# Designing a nanobody against a helix-turn-helix protein

The target was a helix-turn-helix domain-containing protein from Enterobacterales.

Target sequence: MEELRIFLNSLSSDEQRMFACECGTSIGYLRKALSKGQVLGASLCVLIERASNGEVTRQQLRPFDWMNIWPELEDTKTLTQPLSGSLIHENQA

Starting nanobody, numbered sequentially along the chain: QVQLQESGGGLVQAGGSLRLSCAVSGSLFRFYNMDWYRQAPGKQRELVASLTRFGKTDYADSVKGRFTITRDNAKNTVYLQMNSLKPEDTAVYYCHASRVLNLRLGRYEDYWGQGTQVTVSS

Predicted structure:
């Protein structure tokens, strides 16, 4: 969760709102969750990881129980993505 | 409608340098992830370099240490500095911009430039 606070604080106000919208939530919701130490839902954790291009990971967002939700991540090295988030770069031609 | 215009391609001798530019129209440039791709004749288009709107970069192994992607949000422009060029770098280079609109709904947009030819002579 601290990683999310640091990430959001690195953004301008407009960027923070845009980021939250990309995740299908609001900046107000994210700030309230950070303030109260609220655990974010598993779906939202995935969307935050994707929208941040891996700057904030789901393991960082749920450090105590991510293995119970995503056990497949225990042995998987974090993807060094050849993609930039929304990139569809595999060319069928 | 977002438009991308590449420039800076041309003919250069091996060991030389070129800097590609890609100008992006509109007011939303700072929200785009920017990529450079290339396609040589008879080959598949490949990712060369990527730069997220958050400043994270990644490079194809074949260009690491030689190519640098940068952006200037004030000029709505992304650059590809290409140093120590080799004949195998000969290709059409494409600028690509992408943005997620809403991940929950699977909405995104992306745009391609027309490409600029880079030819590296031996």
């Amino acid at each position: 969760m601290e990683e999310l606070r640091i990430f959001l604080n690195s953004l301008s106000s407009d960027e923070q709102r845009m980021f939250a919208c990309e995740c299908g939530t609001s900046i107000g919701y994210l700030r309230k969750a950070l303030s109260k130490g609220q655990v974010l839902g598993a779906s939202l954790c995935v969307l935050i990881e994707r929208a941040s291009n891996g700057e904030v990971t789901r393991q960082q967002l749920r450090p105590f129980d991510w293995m119970n939700i995503w056990p497949e991540l225990e042995d998987t090295k974090t993807l060094t993505q050849p993609l930039s988030g929304s990139l569809i770069h595999e060319n069928q031609a | 409608q977002v438009q991308l215009q590449e420039s800076g391609g041309g003919l250069v001798q091996a060991g030389g340098s070129l800097r590609l530019s890609c100008a992006v129209s509109g007011s939303l440039f700072r929200f785009y992830n920017m990529d450079w791709y290339r396609q040589a004749p008879g080959k598949q288009r490949e990712l060369v370099a990527s730069l997220t709107r958050f400043g994270k970069t990644d490079y194809a192994d074949s260009v690491k240490g030689r190519f640098t992607i940068t952006r200037d949000n004030a000029k709505n422009t992304v650059y590809l500095q290409m140093n120590s060029l080799k004949p195998e770098d000969t290709a059409v280079y494409y600028c690509h911009a992408s943005r997620v609109l809403n991940l929950r709904l699977g909405r995104y947009e992306d745009y391609w430039g027309q490409g600029t030819q880079v030819t590296v002579s031996s």

All structures and binding changes described here were computer predictions, with none measured at the bench.

## Hydrophobic contacts from CDR3 and CDR2

The first design made the CDR3 swap L103I, which was predicted to weaken binding relative to the parent (the best design so far, here the starting nanobody). L103 had rested against target L47, R50 and A51, with a backbone-to-backbone hydrogen bond to target E22. With isoleucine, the complex could not be modelled reliably. Isoleucine is as large as leucine but branches next to the backbone, so shape probably mattered.

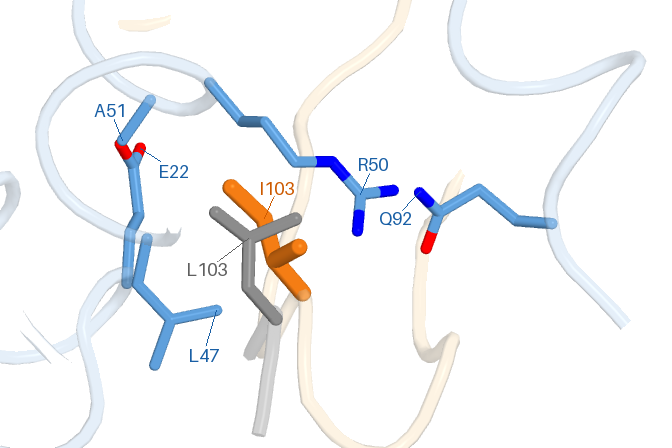
L103I near target E22, L47, R50 and A51, with the old side chain gray, the new one orange and target residues blue. These views use one predicted model apiece and draw its polar contacts as dashes; the description keeps to bonds found in a majority of the models.

With F54V in CDR2, computed binding went down. The parent's ring had lain against target F7, L11 and S52, a largely hydrophobic patch, and the variant had no dependable placement. Valine was probably too short to cover that surface.

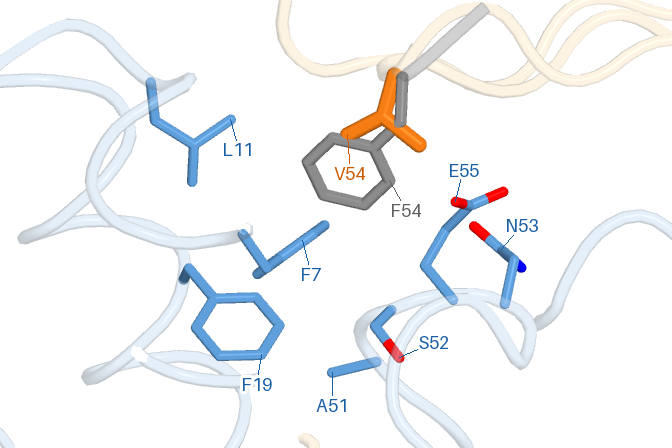
F54V overlaid on the parent's pose, near target F7, L11 and S52.

The CDR1 swap D35N left predicted affinity about the same, and the parent was kept. The nanobody shifted, but neither side chain held a lasting contact with the target, so the charge seemed to matter little at this stage.

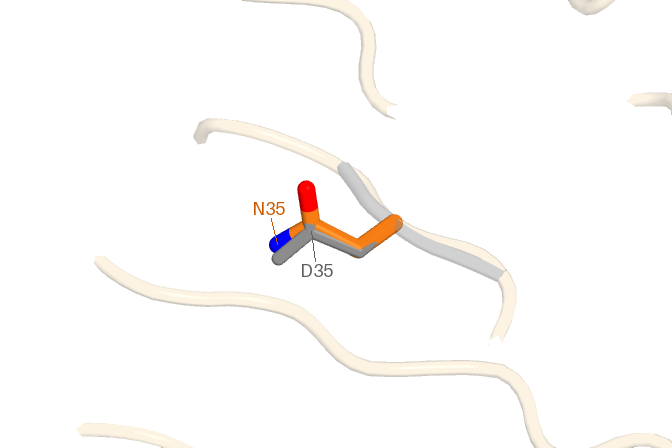
D35N with the parent overlaid on the new pose and no target residue near enough to draw.

Together, R53Q and F54W in CDR2 and L101I in CDR3 were computed to be unfavorable. The binder's R53 had formed a salt bridge with target E22, while L101 had only grazed target C21 and E22. No trustworthy complex emerged. Losing the charge pair or crowding the F7 patch with tryptophan could each have explained this, but the swaps were not separated.

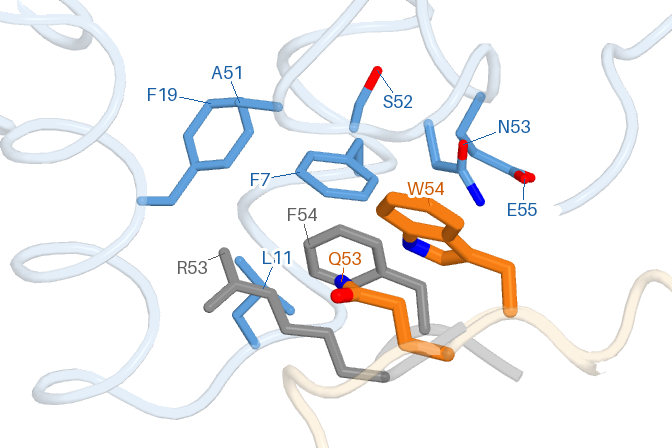
F54W and R53Q near target F7, L11, A51 and S52.

F54G was expected to hurt. Glycine left no side chain to meet target F7, L11 and S52, and the binding mode became uncertain. Added loop flexibility may have compounded the loss.

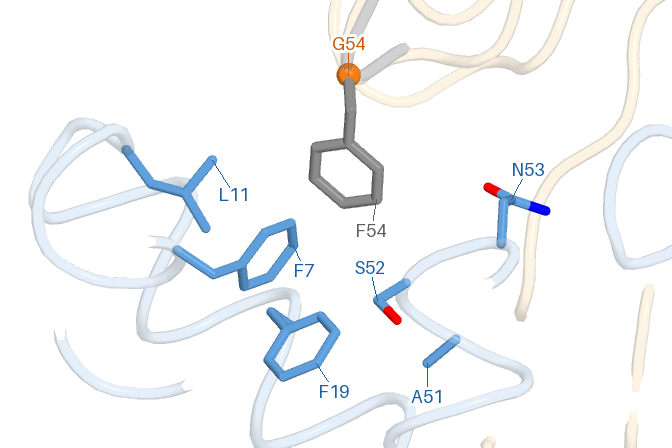
F54G overlaid on the parent's pose, near target F7, L11 and S52.

## The rim and the F7 patch

Predicted affinity was lower for a design combining R30I and D35S in CDR1 with Y108W in CDR3. R30 had only brushed target E15, and the other two positions had made no consistent contact, yet the variant could not be placed reliably. Those sparse contacts did not explain the result or single out a swap.

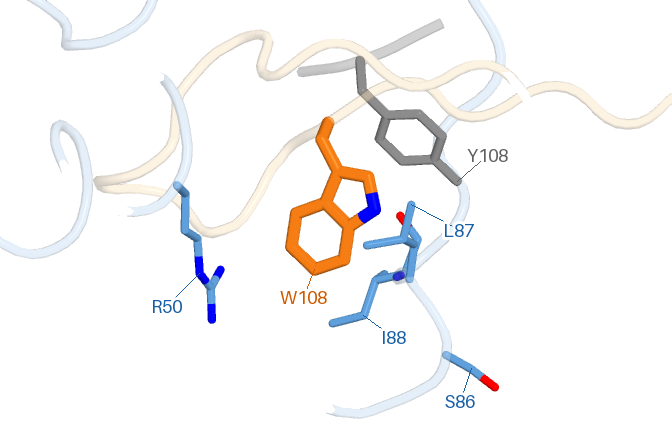
Y108W near target R50, S86, L87 and I88.

F54L was predicted to weaken binding, and its position on the target was also uncertain. Leucine kept a sizeable hydrophobic group for target F7, L11 and S52. Taken with valine and glycine, it suggested that this patch preferred a flat aromatic ring.

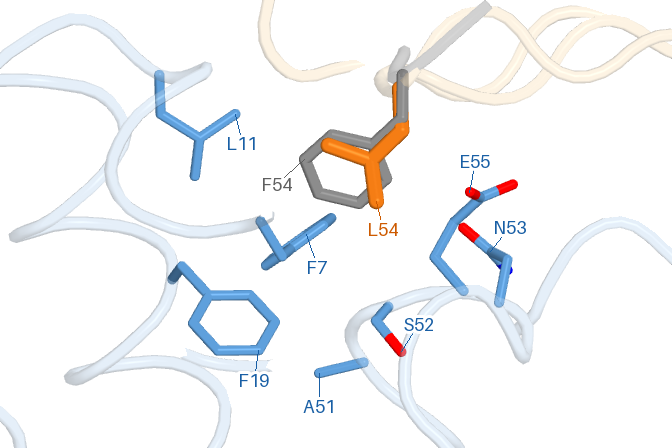
F54L overlaid on the parent's pose, near target F7, L11 and S52.

Computed binding went down with L101D, which gave no credible complex. Although L101 had made only slight contact with target C21 and E22, aspartate would have put a negative charge near that glutamate, so repulsion was a plausible cause.

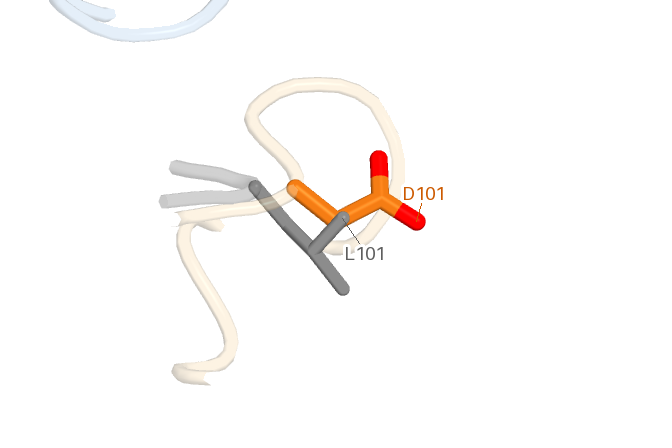
L101D overlaid on the parent's pose, with no target residue near enough to draw.

## CDR3 positions 98 and 100

V100H made little difference to computed binding and was not kept. Valine had sat against target E22, which histidine only skimmed. As the nanobody moved, its L28 met target D14 and E15, and its R53 hydrogen-bonded to the backbone of target A51, while its L103 left target L47. These gains and losses may have cancelled.

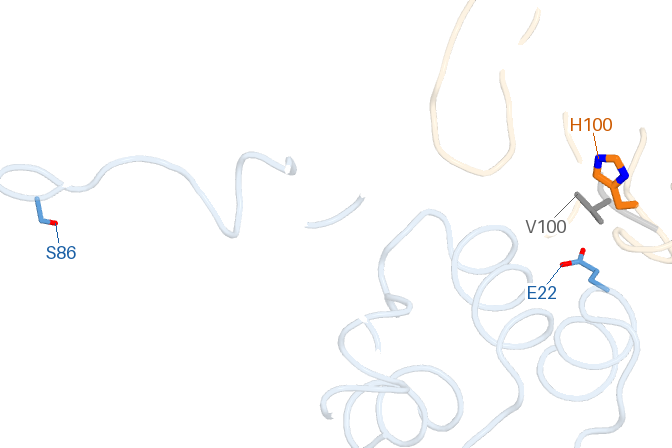
V100H near target E22 and S86.

S98V was expected to help and became the new parent. Neither residue touched the target consistently, and the rearranged complex lost the contact between binder L103 and target L47, so contacts did not explain the gain. Valine favors extended backbone and may have steadied the base of CDR3.

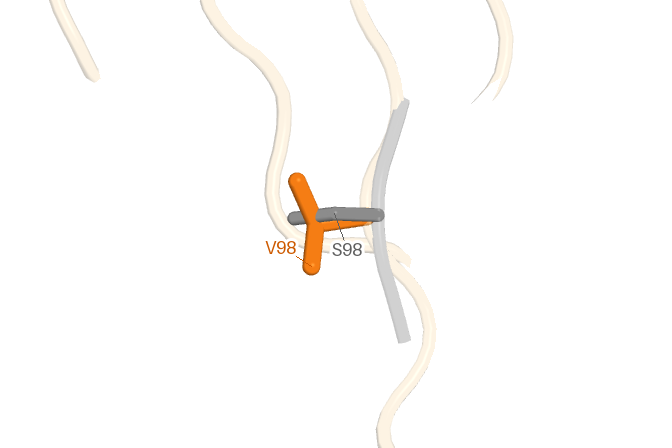
S98V with the parent overlaid on the new pose and no target residue near enough to draw.

With V100Y, predicted affinity was much higher, and this design became the parent. Valine had by then only grazed target M18 and E22. Tyrosine lay against target E22, A51 and I88 and hydrogen-bonded to target N53 and the backbone of S86. The nanobody also settled differently: its N33 hydrogen-bonded to target N53 and its D35 to target S86, while its R30 lost touch with target E15. A long ring with a polar tip apparently bridged a gap that valine and histidine had not.

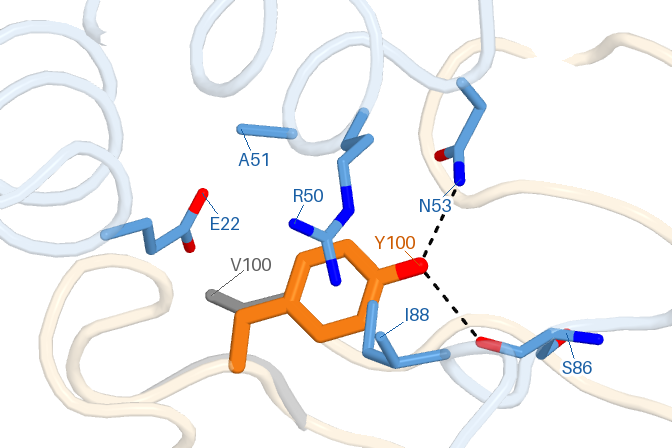
V100Y with the parent overlaid on the new pose, near target E22, A51, N53, S86 and I88.

## Aromatic positions across the loops

F54Y, L101V and Y108S were jointly computed to be favorable, and all were carried forward. Y54 kept the ring's contacts with target F7, L11 and S52 and added E55, while V101 stayed marginal beside target C21 and E22. S108 only brushed target E90, and target L87 lost its contacts with binder positions 108 and 96. The wider reach of Y54 was a possible reason for the gain, but no design isolated it.

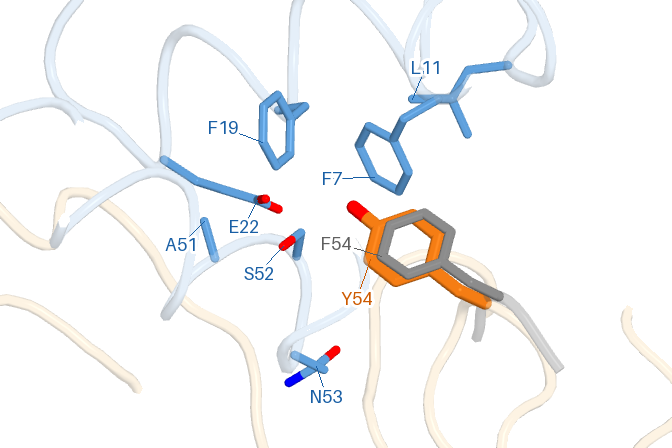
F54Y near target F7, L11, F19 and S52.

The CDR1 swap F31Y was predicted to strengthen binding and joined the parent. Both rings lay against E15 and M18 on a target helix, so no new contact accounted for the gain. The hydroxyl may have suited this partly polar surface while the ring still covered the methionine.

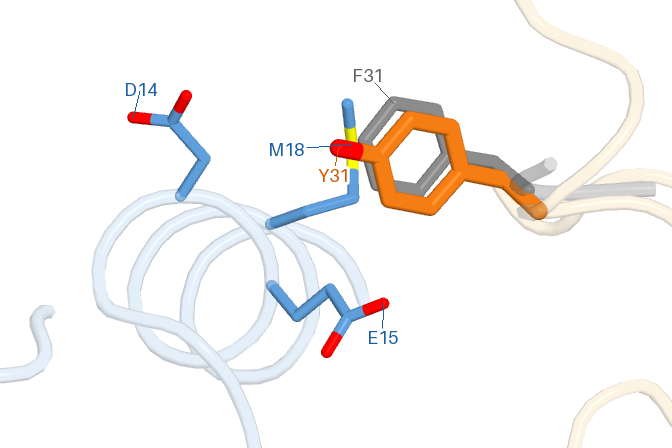
F31Y near target D14, E15 and M18.

Y100L lowered predicted affinity. Leucine still met target E22 and A51 but could not hydrogen-bond to target N53, and the bond from binder N33 to that residue disappeared too. Tyrosine's polar tip therefore seemed to contribute something beyond bulk.

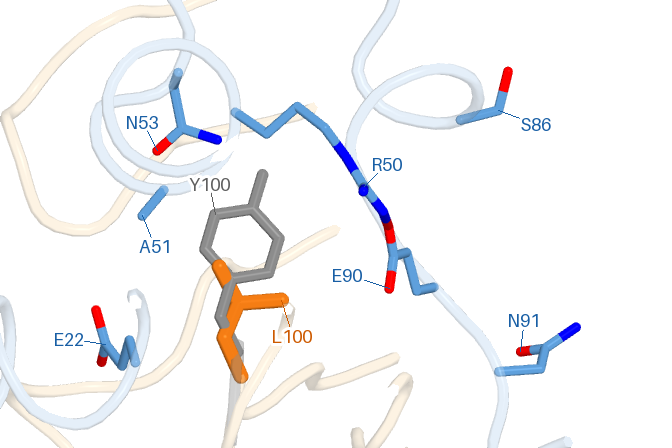
Y100L near target E22, A51 and N53.

## CDR3 and CDR1 along the target helices

Computed binding went down sharply with L103V. Valine kept the backbone hydrogen bond to target E22 and the contacts with R50 and A51, and even added contacts with target E22 and L47. However, the nanobody shifted, and its R104 lost a hydrogen bond to the backbone of target G24. As with isoleucine, branching next to the backbone may have distorted the loop. More contacts did not mean better predicted binding.

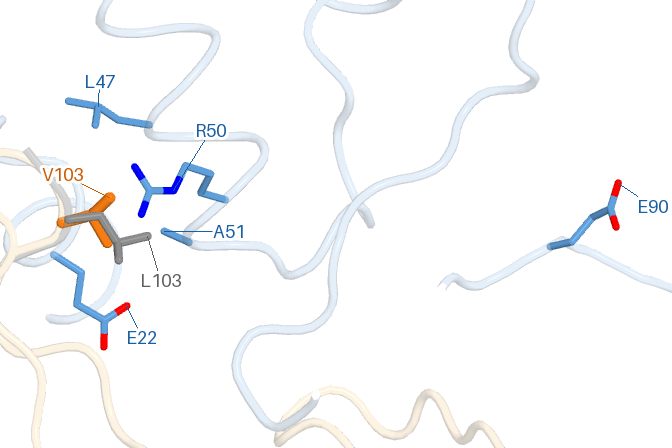
L103V near target E22, L47, R50 and A51.

Y31N was computed to be strongly unfavorable. Asparagine held neither of the ring's contacts with target E15 and M18, and the nanobody moved. Since phenylalanine and tyrosine had both made those contacts, a broad ring probably mattered more than polarity.

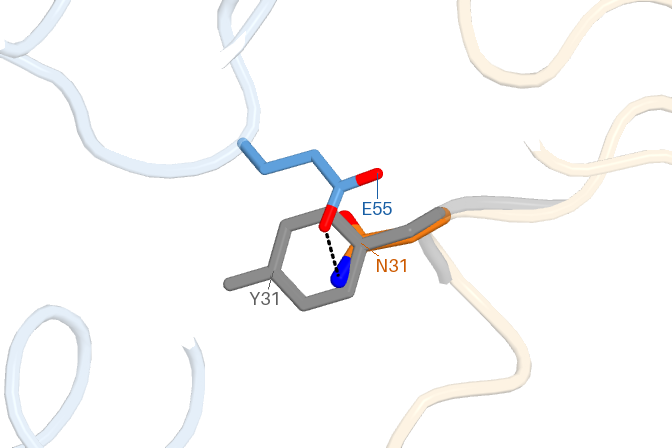
Y31N with the parent overlaid on the new pose, near target E55.

Combining N33L, Y100I and R104G was expected to hurt badly, and no reliable complex was obtained. These swaps removed the side chains that hydrogen-bonded to target N53, along with an arginine that lay against target G24 and L47 and bonded to the G24 backbone. The loss could not be assigned to any one swap.

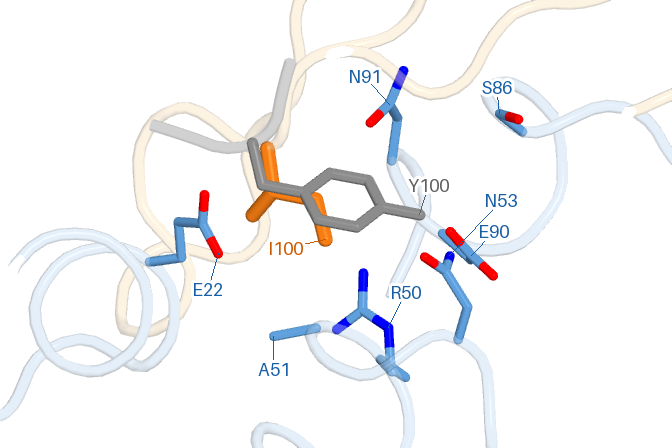
Y100I overlaid on the parent's pose, near target E22, A51 and N53.

Predicted affinity was much lower with N33W in CDR1. Tryptophan leaned against target N53 where asparagine had hydrogen-bonded to it. In the altered complex, binder Y54 gained a hydrogen bond to the backbone of target A51, but binder Y100 came away from target E22 and A51. The bulky ring likely crowded Y100 out of place.

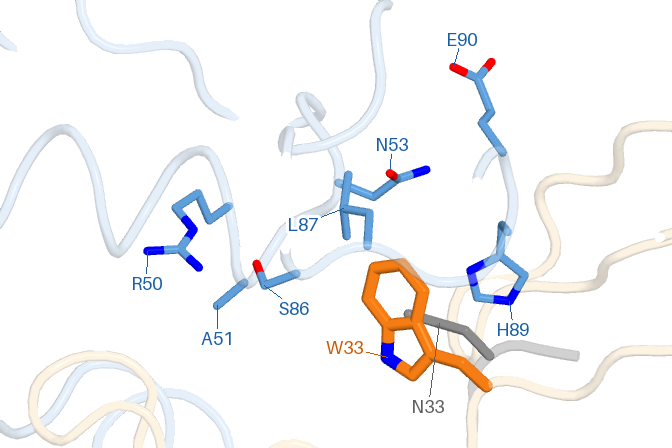
N33W near target A51, N53 and S86.

L103G was predicted to weaken binding greatly, leaving the binding mode unresolved. Glycine could in principle have kept the backbone bond to target E22, but it offered no side chain to target R50 and A51 and probably loosened the loop.

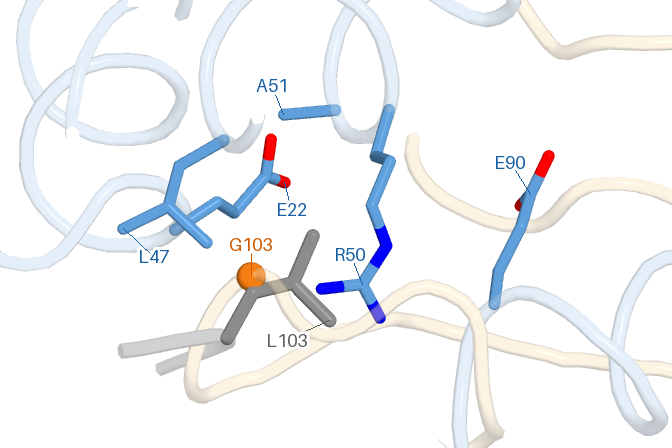
L103G overlaid on the parent's pose, near target E22, L47, R50 and A51.

## What the predictions favored on this target

The best design was the parent formed by the F31Y swap, carrying F31Y, F54Y, S98V, V100Y, L101V and Y108S. Its interface was modelled with confidence, and its predicted affinity was much higher than that of the starting nanobody.

Final sequence: QVQLQESGGGLVQAGGSLRLSCAVSGSLFRYYNMDWYRQAPGKQRELVASLTRYGKTDYADSVKGRFTITRDNAKNTVYLQMNSLKPEDTAVYYCHAVRYVNLRLGRSEDYWGQGTQVTVSS

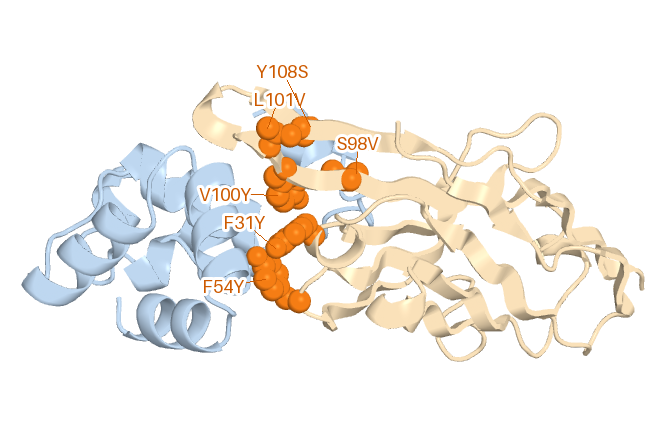
The final complex, with the target pale blue, the binder pale orange and side chains that differ from the start as orange spheres.

The predictions favored aromatic rings at three binder positions. Tyrosine at 100 gave the largest predicted gain, covering target E22 and A51 while hydrogen-bonding to N53. Position 31 needed a ring, preferably tyrosine, against target E15 and M18. Position 54 suited phenylalanine or tyrosine against target F7, L11 and S52.

They also favored leucine at 103 beside target R50 and A51, a small polar asparagine at 33 facing target N53, and valine at 98, which touched target S86 in the final model. That model had salt bridges from binder R30 to target E15 and binder R53 to target E22, plus hydrogen bonds from binder D35 to target S86 and binder R104 to target G24, though these contacts were not tested individually.

The swaps to avoid, by prediction, were those that removed the rings at 31, 54 or 100, put glycine or a beta-branched residue at 103, added bulk at 33, or placed a negative charge at 101 near target E22.